# Fitting a nanobody to a ribonuclease P protein

A phenylalanine juts from a helix of the ribonuclease P protein component from Phycisphaerae, close to a strand rich in lysine and arginine. The starting nanobody (VHH) covered both features.

Target sequence: MLFSRKARLTSKDDFARMFSEGTRKKSGPLLVYRRENELDRARLGLSVPKRVGNAVVRNLIKRRCREAFRALQHDLPGLDIMVTVRFHSPLPMESYKKLIVDGISK

Starting design: QVQLQESGGGLVQAGGSLRLSCAASEHISDDDVLGWFRQAPGKEREFVAAIDSFNENIYYADSVKGRFTISRDNAKRTQYLQMSSLKPEDTAVYYCAAQRPSDSSSKFGGKKYWGQGTQVTVSS

Folding the sequences together gives this model.
Amino acid sequence: MLFSRKARLTSKDDFARMFSEGTRKKSGPLLVYRRENELDRARLGLSVPKRVGNAVVRNLIKRRCREAFRALQHDLPGLDIMVTVRFHSPLPMESYKKLIVDGISK
Amino acid sequence: QVQLQESGGGLVQAGGSLRLSCAASEHISDDDVLGWFRQAPGKEREFVAAIDSFNENIYYADSVKGRFTISRDNAKRTQYLQMSSLKPEDTAVYYCAAQRPSDSSSKFGGKKYWGQGTQVTVSS
């Protein structure tokens, strides 16, 4: 449990650090927050607001974004990454992968 | 350049209320995260509250939750911090902040903009 919790962005303290120290970038329908962390691995926070679609659509987007992150994870430095989305039709996992890479680039 | 200006600070007795305002020189959209920080003498600047309309989320520090309320009025280009049940430990300079996202075509954005600060003093 403690090991698992260190892999997630789970708290308002994480948001406060992101707001204080991080950057935010639009990448297609994504809004991507990033901050360097003190860990040896990347972490993902993901938000898909209800206005984006019904539960089926939202869960599909979430699943594809998580798959995209897993595909990137071992190539990323210690970054905390928060991804949220505006309304859009769900994209292939590879599209979310490219959008996340763009969103965390400087 | 976004300019932010706080107002509404002052001296108030413990248990009292104040409303801080922060006016922006430019349009504010739901893509902007708006928030407040504070700094007491000799201490580090600390997070107070933020409103992230894009995410439909509002965040508060534990020390102010239930007593402070953040809000925004995009038409007036203003954010607010309503402070109630004030305590002497709330004494600080309060800074508003805004963070605008960048995009692929912009050389700026993503930066955080700060106000000049407004003093809040809560006496016993």

All structures and effects on binding here were computed predictions, not measurements. Residues are numbered sequentially along each chain, not by an antibody scheme, and every edit was to the binder.

## Trial 1: F54V+S102E

Consider F54V+S102E, which raised predicted affinity over the start and became the running best. In CDR2, Phe54 had rested against target Leu31, Thr84, Val85 and Arg86. Valine kept only Leu31, along with a backbone hydrogen bond to target Arg51. In CDR3, Glu102 preserved the backbone pairing with target Arg24 and Lys26 and added contact with Lys25. Either edit could have supplied the gain.

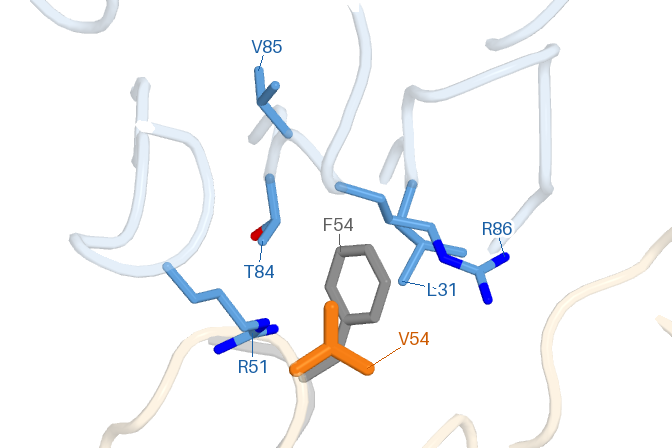
F54V, with the old side chain gray, the new one orange, and target Leu31, Arg51, Thr84, Val85 and Arg86 blue. Only one of the repeated predictions is pictured each time, with dashes for its possible hydrogen bonds; a bond that most other predictions lack is treated as absent in the text.

## Trial 2: E102G

Under E102G, predicted affinity hardly moved, so glutamate stayed. Glycine gave up target Lys25 but kept both backbone bonds, suggesting that the main chain mattered most here. Binder Asp52 also lost its salt bridge to target Arg24, at no evident cost.

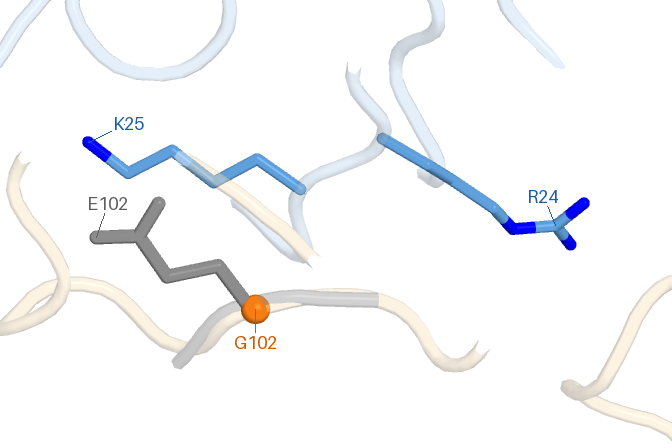
E102G beside target Arg24 and Lys25.

## Trial 3: D52L+D103N

The modelled interaction with the D52L+D103N variant suffered badly. Leu52 still touched target Phe15 but could not pair with Arg24, while Asn103 drew away from target Lys26. A greasy side chain beside arginine may have cost more than a missing salt bridge alone, though neither edit was tested separately.

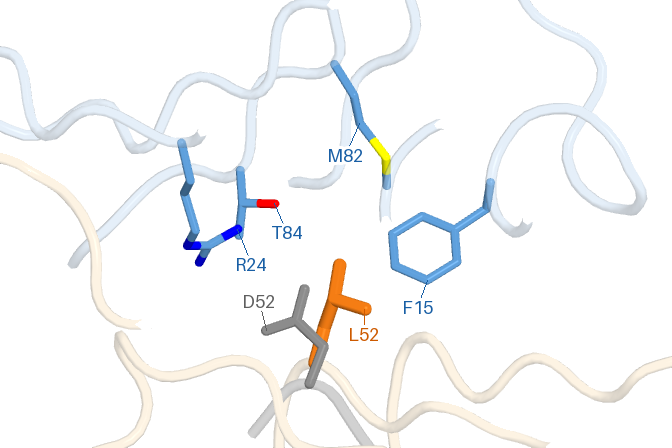
D52L among target Phe15, Arg24, Met82 and Thr84.

## Trial 4: P101Y

In terms of predicted binding, P101Y was a long step backward. Tyrosine met the same target residues as the CDR3 proline: Arg24, Lys25, Lys26 and Leu31. However, binder Val33 lost target Phe15 and Tyr33. Proline's compact, rigid ring probably shaped the loop so that its neighbors could settle.

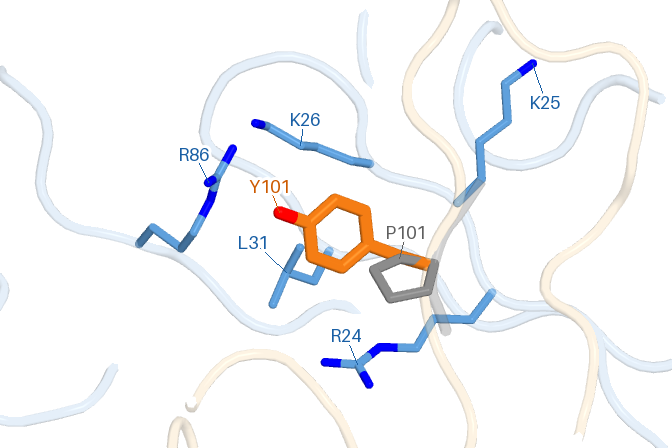
P101Y against target Arg24, Lys25, Lys26 and Leu31.

## Trial 5: Q99V+E102A

Against the running best, Q99V+E102A lost on predicted binding. Gln99 in CDR3 had hydrogen-bonded to target Tyr33 and the Gly22 backbone, which valine's side chain cannot do. Ala102 kept glutamate's contacts. The missing bonds offer a plausible explanation, though the paired edits leave it unproven.

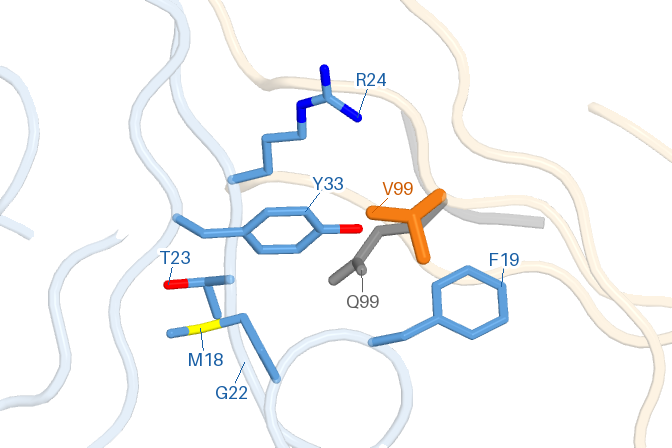
Q99V near target Phe19, Gly22, Arg24 and Tyr33.

## Trial 6: R100I+E102L

Consider R100I+E102L, which lowered predicted affinity. Arg100 had only grazed target Arg24, isoleucine found no lasting partner, and Leu102 retained the existing contacts. Elsewhere, binder Val33 and Asp52 both left target Phe15, hinting that these hydrophobic CDR3 replacements acted indirectly.

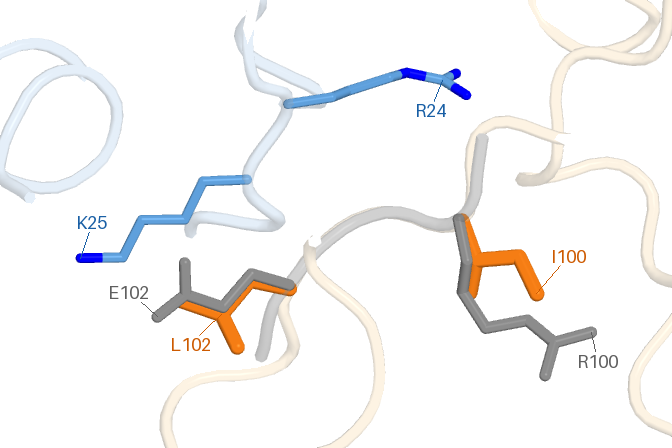
R100I+E102L beside target Arg24 and Lys25.

## Trial 7: S53W

Under S53W, computed affinity stayed about level, and serine was retained. Ser53 in CDR2 had brushed target Arg51, whereas tryptophan made a backbone hydrogen bond to it. The large ring apparently found room but nothing useful to lie against.

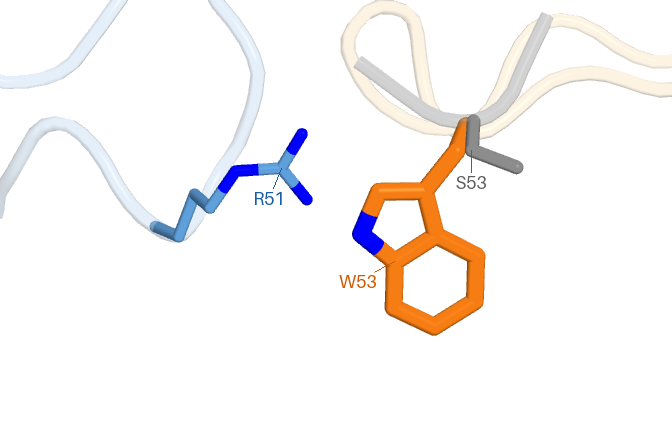
S53W next to target Arg51.

## Trial 8: R100Q+G110N

The predicted interaction with the R100Q+G110N variant suffered heavily. Gln100 remained peripheral, while Asn110 pressed against target Thr23. Binder Gln99 lost its bond to target Gly22, and binder Phe37 left target Ser20. A side chain replacing glycine may have crowded this stretch, but position 100 could also have contributed.

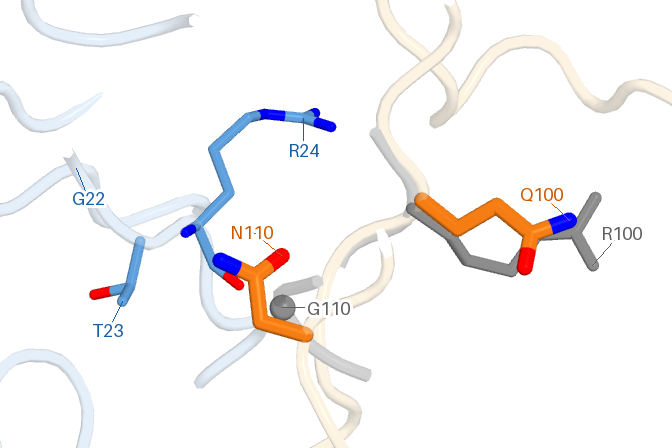
R100Q+G110N near target Gly22, Thr23 and Arg24.

## Trial 9: E56G+F108G

In terms of predicted binding, E56G+F108G was an improvement, and both edits joined the running best. Gly56 surrendered glutamate's contact with target Pro49 and its salt bridge to Arg51. Position 108 had no stable contact before or after. The contacts do not explain this gain, although glycines may have let CDR2 and CDR3 relax.

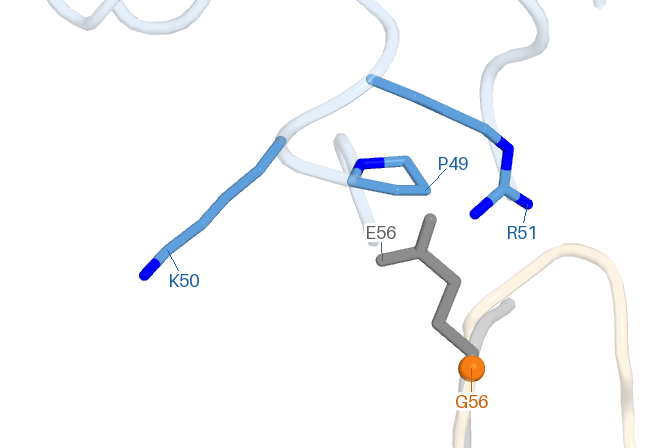
E56G beside target Pro49, Lys50 and Arg51.

## Trial 10: P101Q

Against the running best, P101Q was predicted to lose by a wide margin. Of proline's partners on the target, glutamine held only Lys26, and binder Val33 again left target Phe15. With an aromatic and a flexible polar replacement both faring poorly, proline's shape seemed to be what counted.

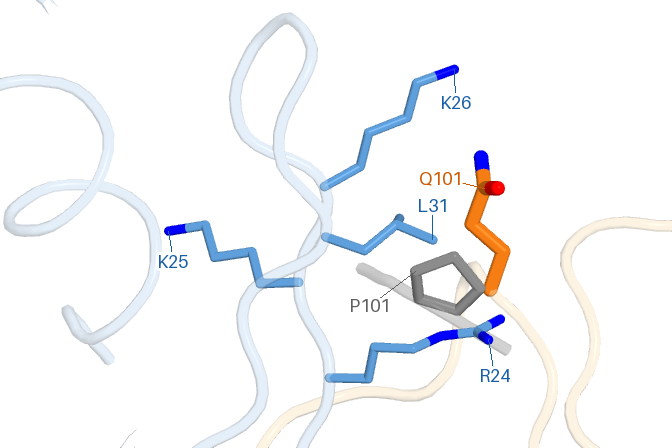
P101Q against target Arg24, Lys25, Lys26 and Leu31.

## Trial 11: S53N+N55H

Consider S53N+N55H, which sharply lowered expected affinity. In the running best, Ser53 made a backbone hydrogen bond to target Arg51 and Asn55 leaned on target Thr84. Their replacements merely skimmed Arg51, suggesting that CDR2 had become less well seated.

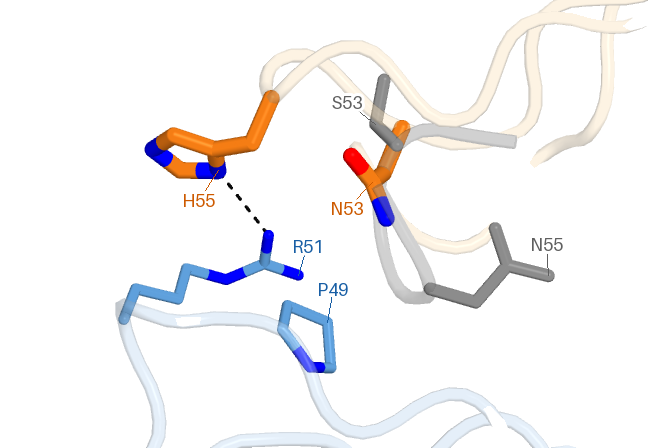
S53N+N55H near target Pro49 and Arg51, with the old binder laid onto the new pose.

## Trial 12: G35A+D103E

Under G35A+D103E, predicted affinity moved downward. The longer Glu103 reached target Lys26 for a salt bridge, and Ala35 in CDR1 met target Phe19. Yet the binder's framework residues Phe47 and Phe37 lost target Phe19 and Ser20, respectively. The new contacts may have displaced more valuable ones.

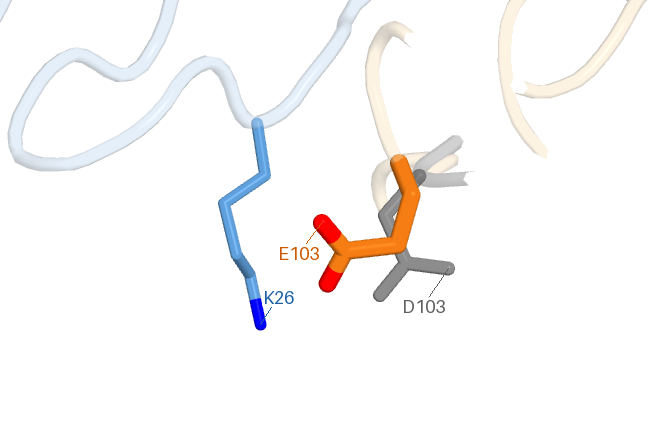
D103E beside target Lys26.

## Trial 13: A50T+A97S

The computed interaction with the A50T+A97S variant suffered greatly. Thr50 still touched target Phe19, while Ser97 lost alanine's faint contact with it. Binder Phe37 and Phe47 both came away from that ring. Extra bulk and hydroxyl groups probably suited this snug, oily pocket poorly.

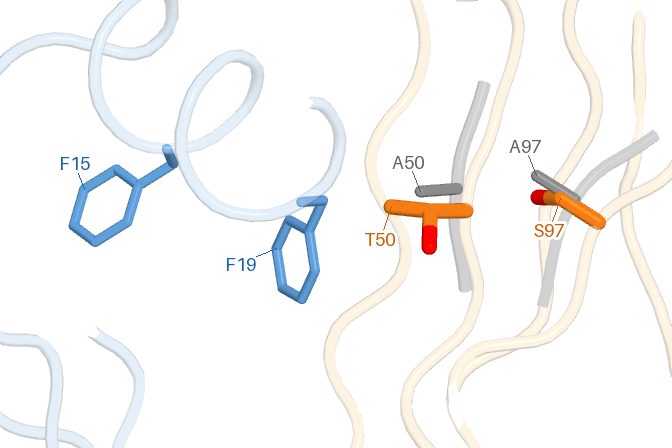
A50T+A97S around target Phe15 and Phe19.

## Trial 14: V54A

In terms of modelled binding, V54A improved on the running best and was carried forward. Alanine shed valine's contacts with target Leu31 and Thr84 but kept the backbone bond to Arg51. Meanwhile, binder Ser104 met target Ser27 and Asp102, and binder Gly108 gained a backbone bond to target Lys25. Less bulk in CDR2 may have let CDR3 settle closer.

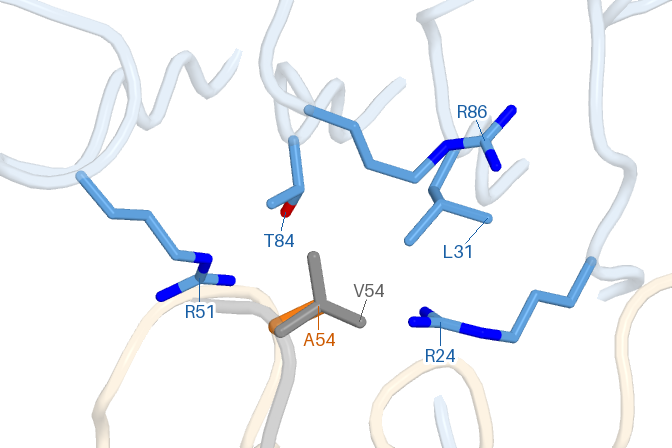
V54A among target Arg24, Leu31, Arg51, Thr84 and Arg86.

## Trial 15: S53F+A97G

Against the running best, S53F+A97G lost heavily on predicted binding. The old residues had lightly touched target Arg51 and Phe19, respectively, and neither replacement held a contact. Binder Val33, Ala50 and Asp52 all left target Phe15. Tryptophan had earlier been tolerated at 53, so bulk there seems an incomplete explanation, and glycine may have loosened the base of CDR3.

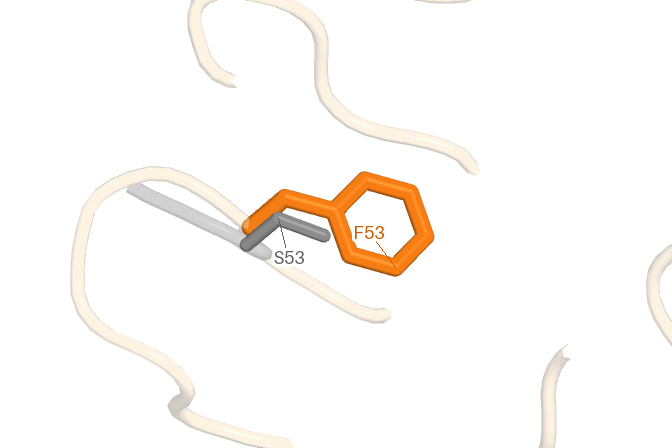
S53F, with no target residue close enough to be drawn.

## Trial 16: D31A+V33L

Consider D31A+V33L, a CDR1 pair that greatly lowered predicted affinity. Ala31 forfeited salt bridges to target Lys26 and Arg86, although binder Asp30 picked up the latter. The larger Leu33 traded target Tyr33 for Met18, while binder Phe47 and Ala50 lost target Phe19. Lost charge pairing and crowding were both plausible causes.

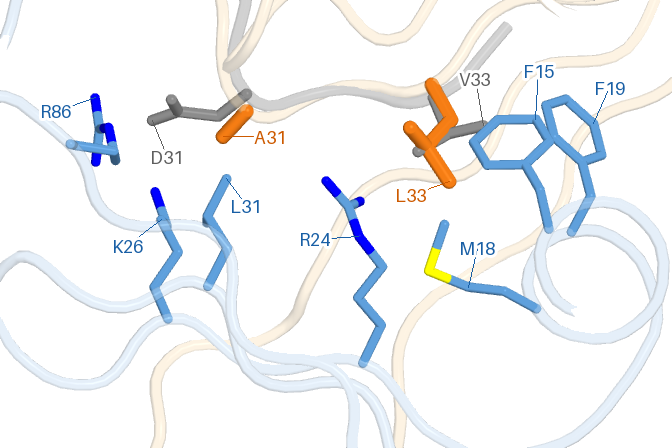
D31A+V33L near target Phe15, Met18, Phe19, Lys26 and Arg86.

## What this target wants

The best design came from trial 14 and carried F54A+E56G+S102E+F108G. Its predicted binding was far better than the start's, and its interface was modelled with confidence.

Final design: QVQLQESGGGLVQAGGSLRLSCAASEHISDDDVLGWFRQAPGKEREFVAAIDSANGNIYYADSVKGRFTISRDNAKRTQYLQMSSLKPEDTAVYYCAAQRPEDSSSKGGGKKYWGQGTQVTVSS

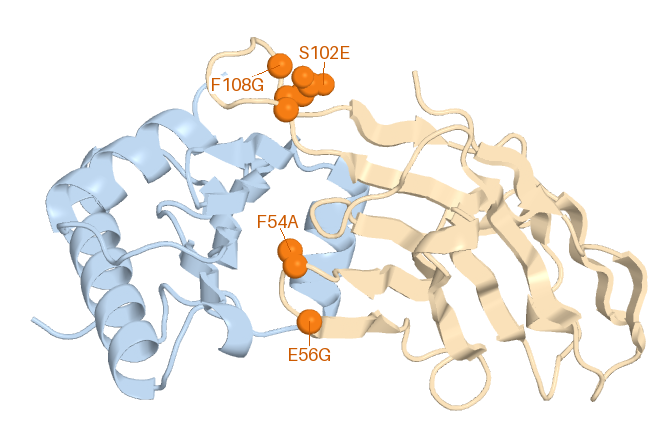
The whole final complex, with the target pale blue, the binder pale orange and side chains that differ from the start as orange spheres.

The predictions favor a close hydrophobic fit around target Phe15 and Phe19, built from binder Val33, Phe37, Phe47, Ala50 and Tyr59, with small Gly35 and Ala97 alongside. Along the target's Arg24 to Lys26 strand, they favor a binder with proline at 101, backbone pairing at 102 and a hydrogen-bonding glutamine at 99. Binder Asp31, Asp52 and Asp62 complement the target's positive charges, though their individual worth was not isolated.

Small residues are favored at binder position 54 and, as a pair, at 56 and 108. The changes to avoid are replacing Pro101 and, judging from paired edits, adding bulk or polarity around target Phe19 or stripping the polar groups from binder positions 31, 52 and 99. An extra contact offers little predicted benefit if it unseats those already in place.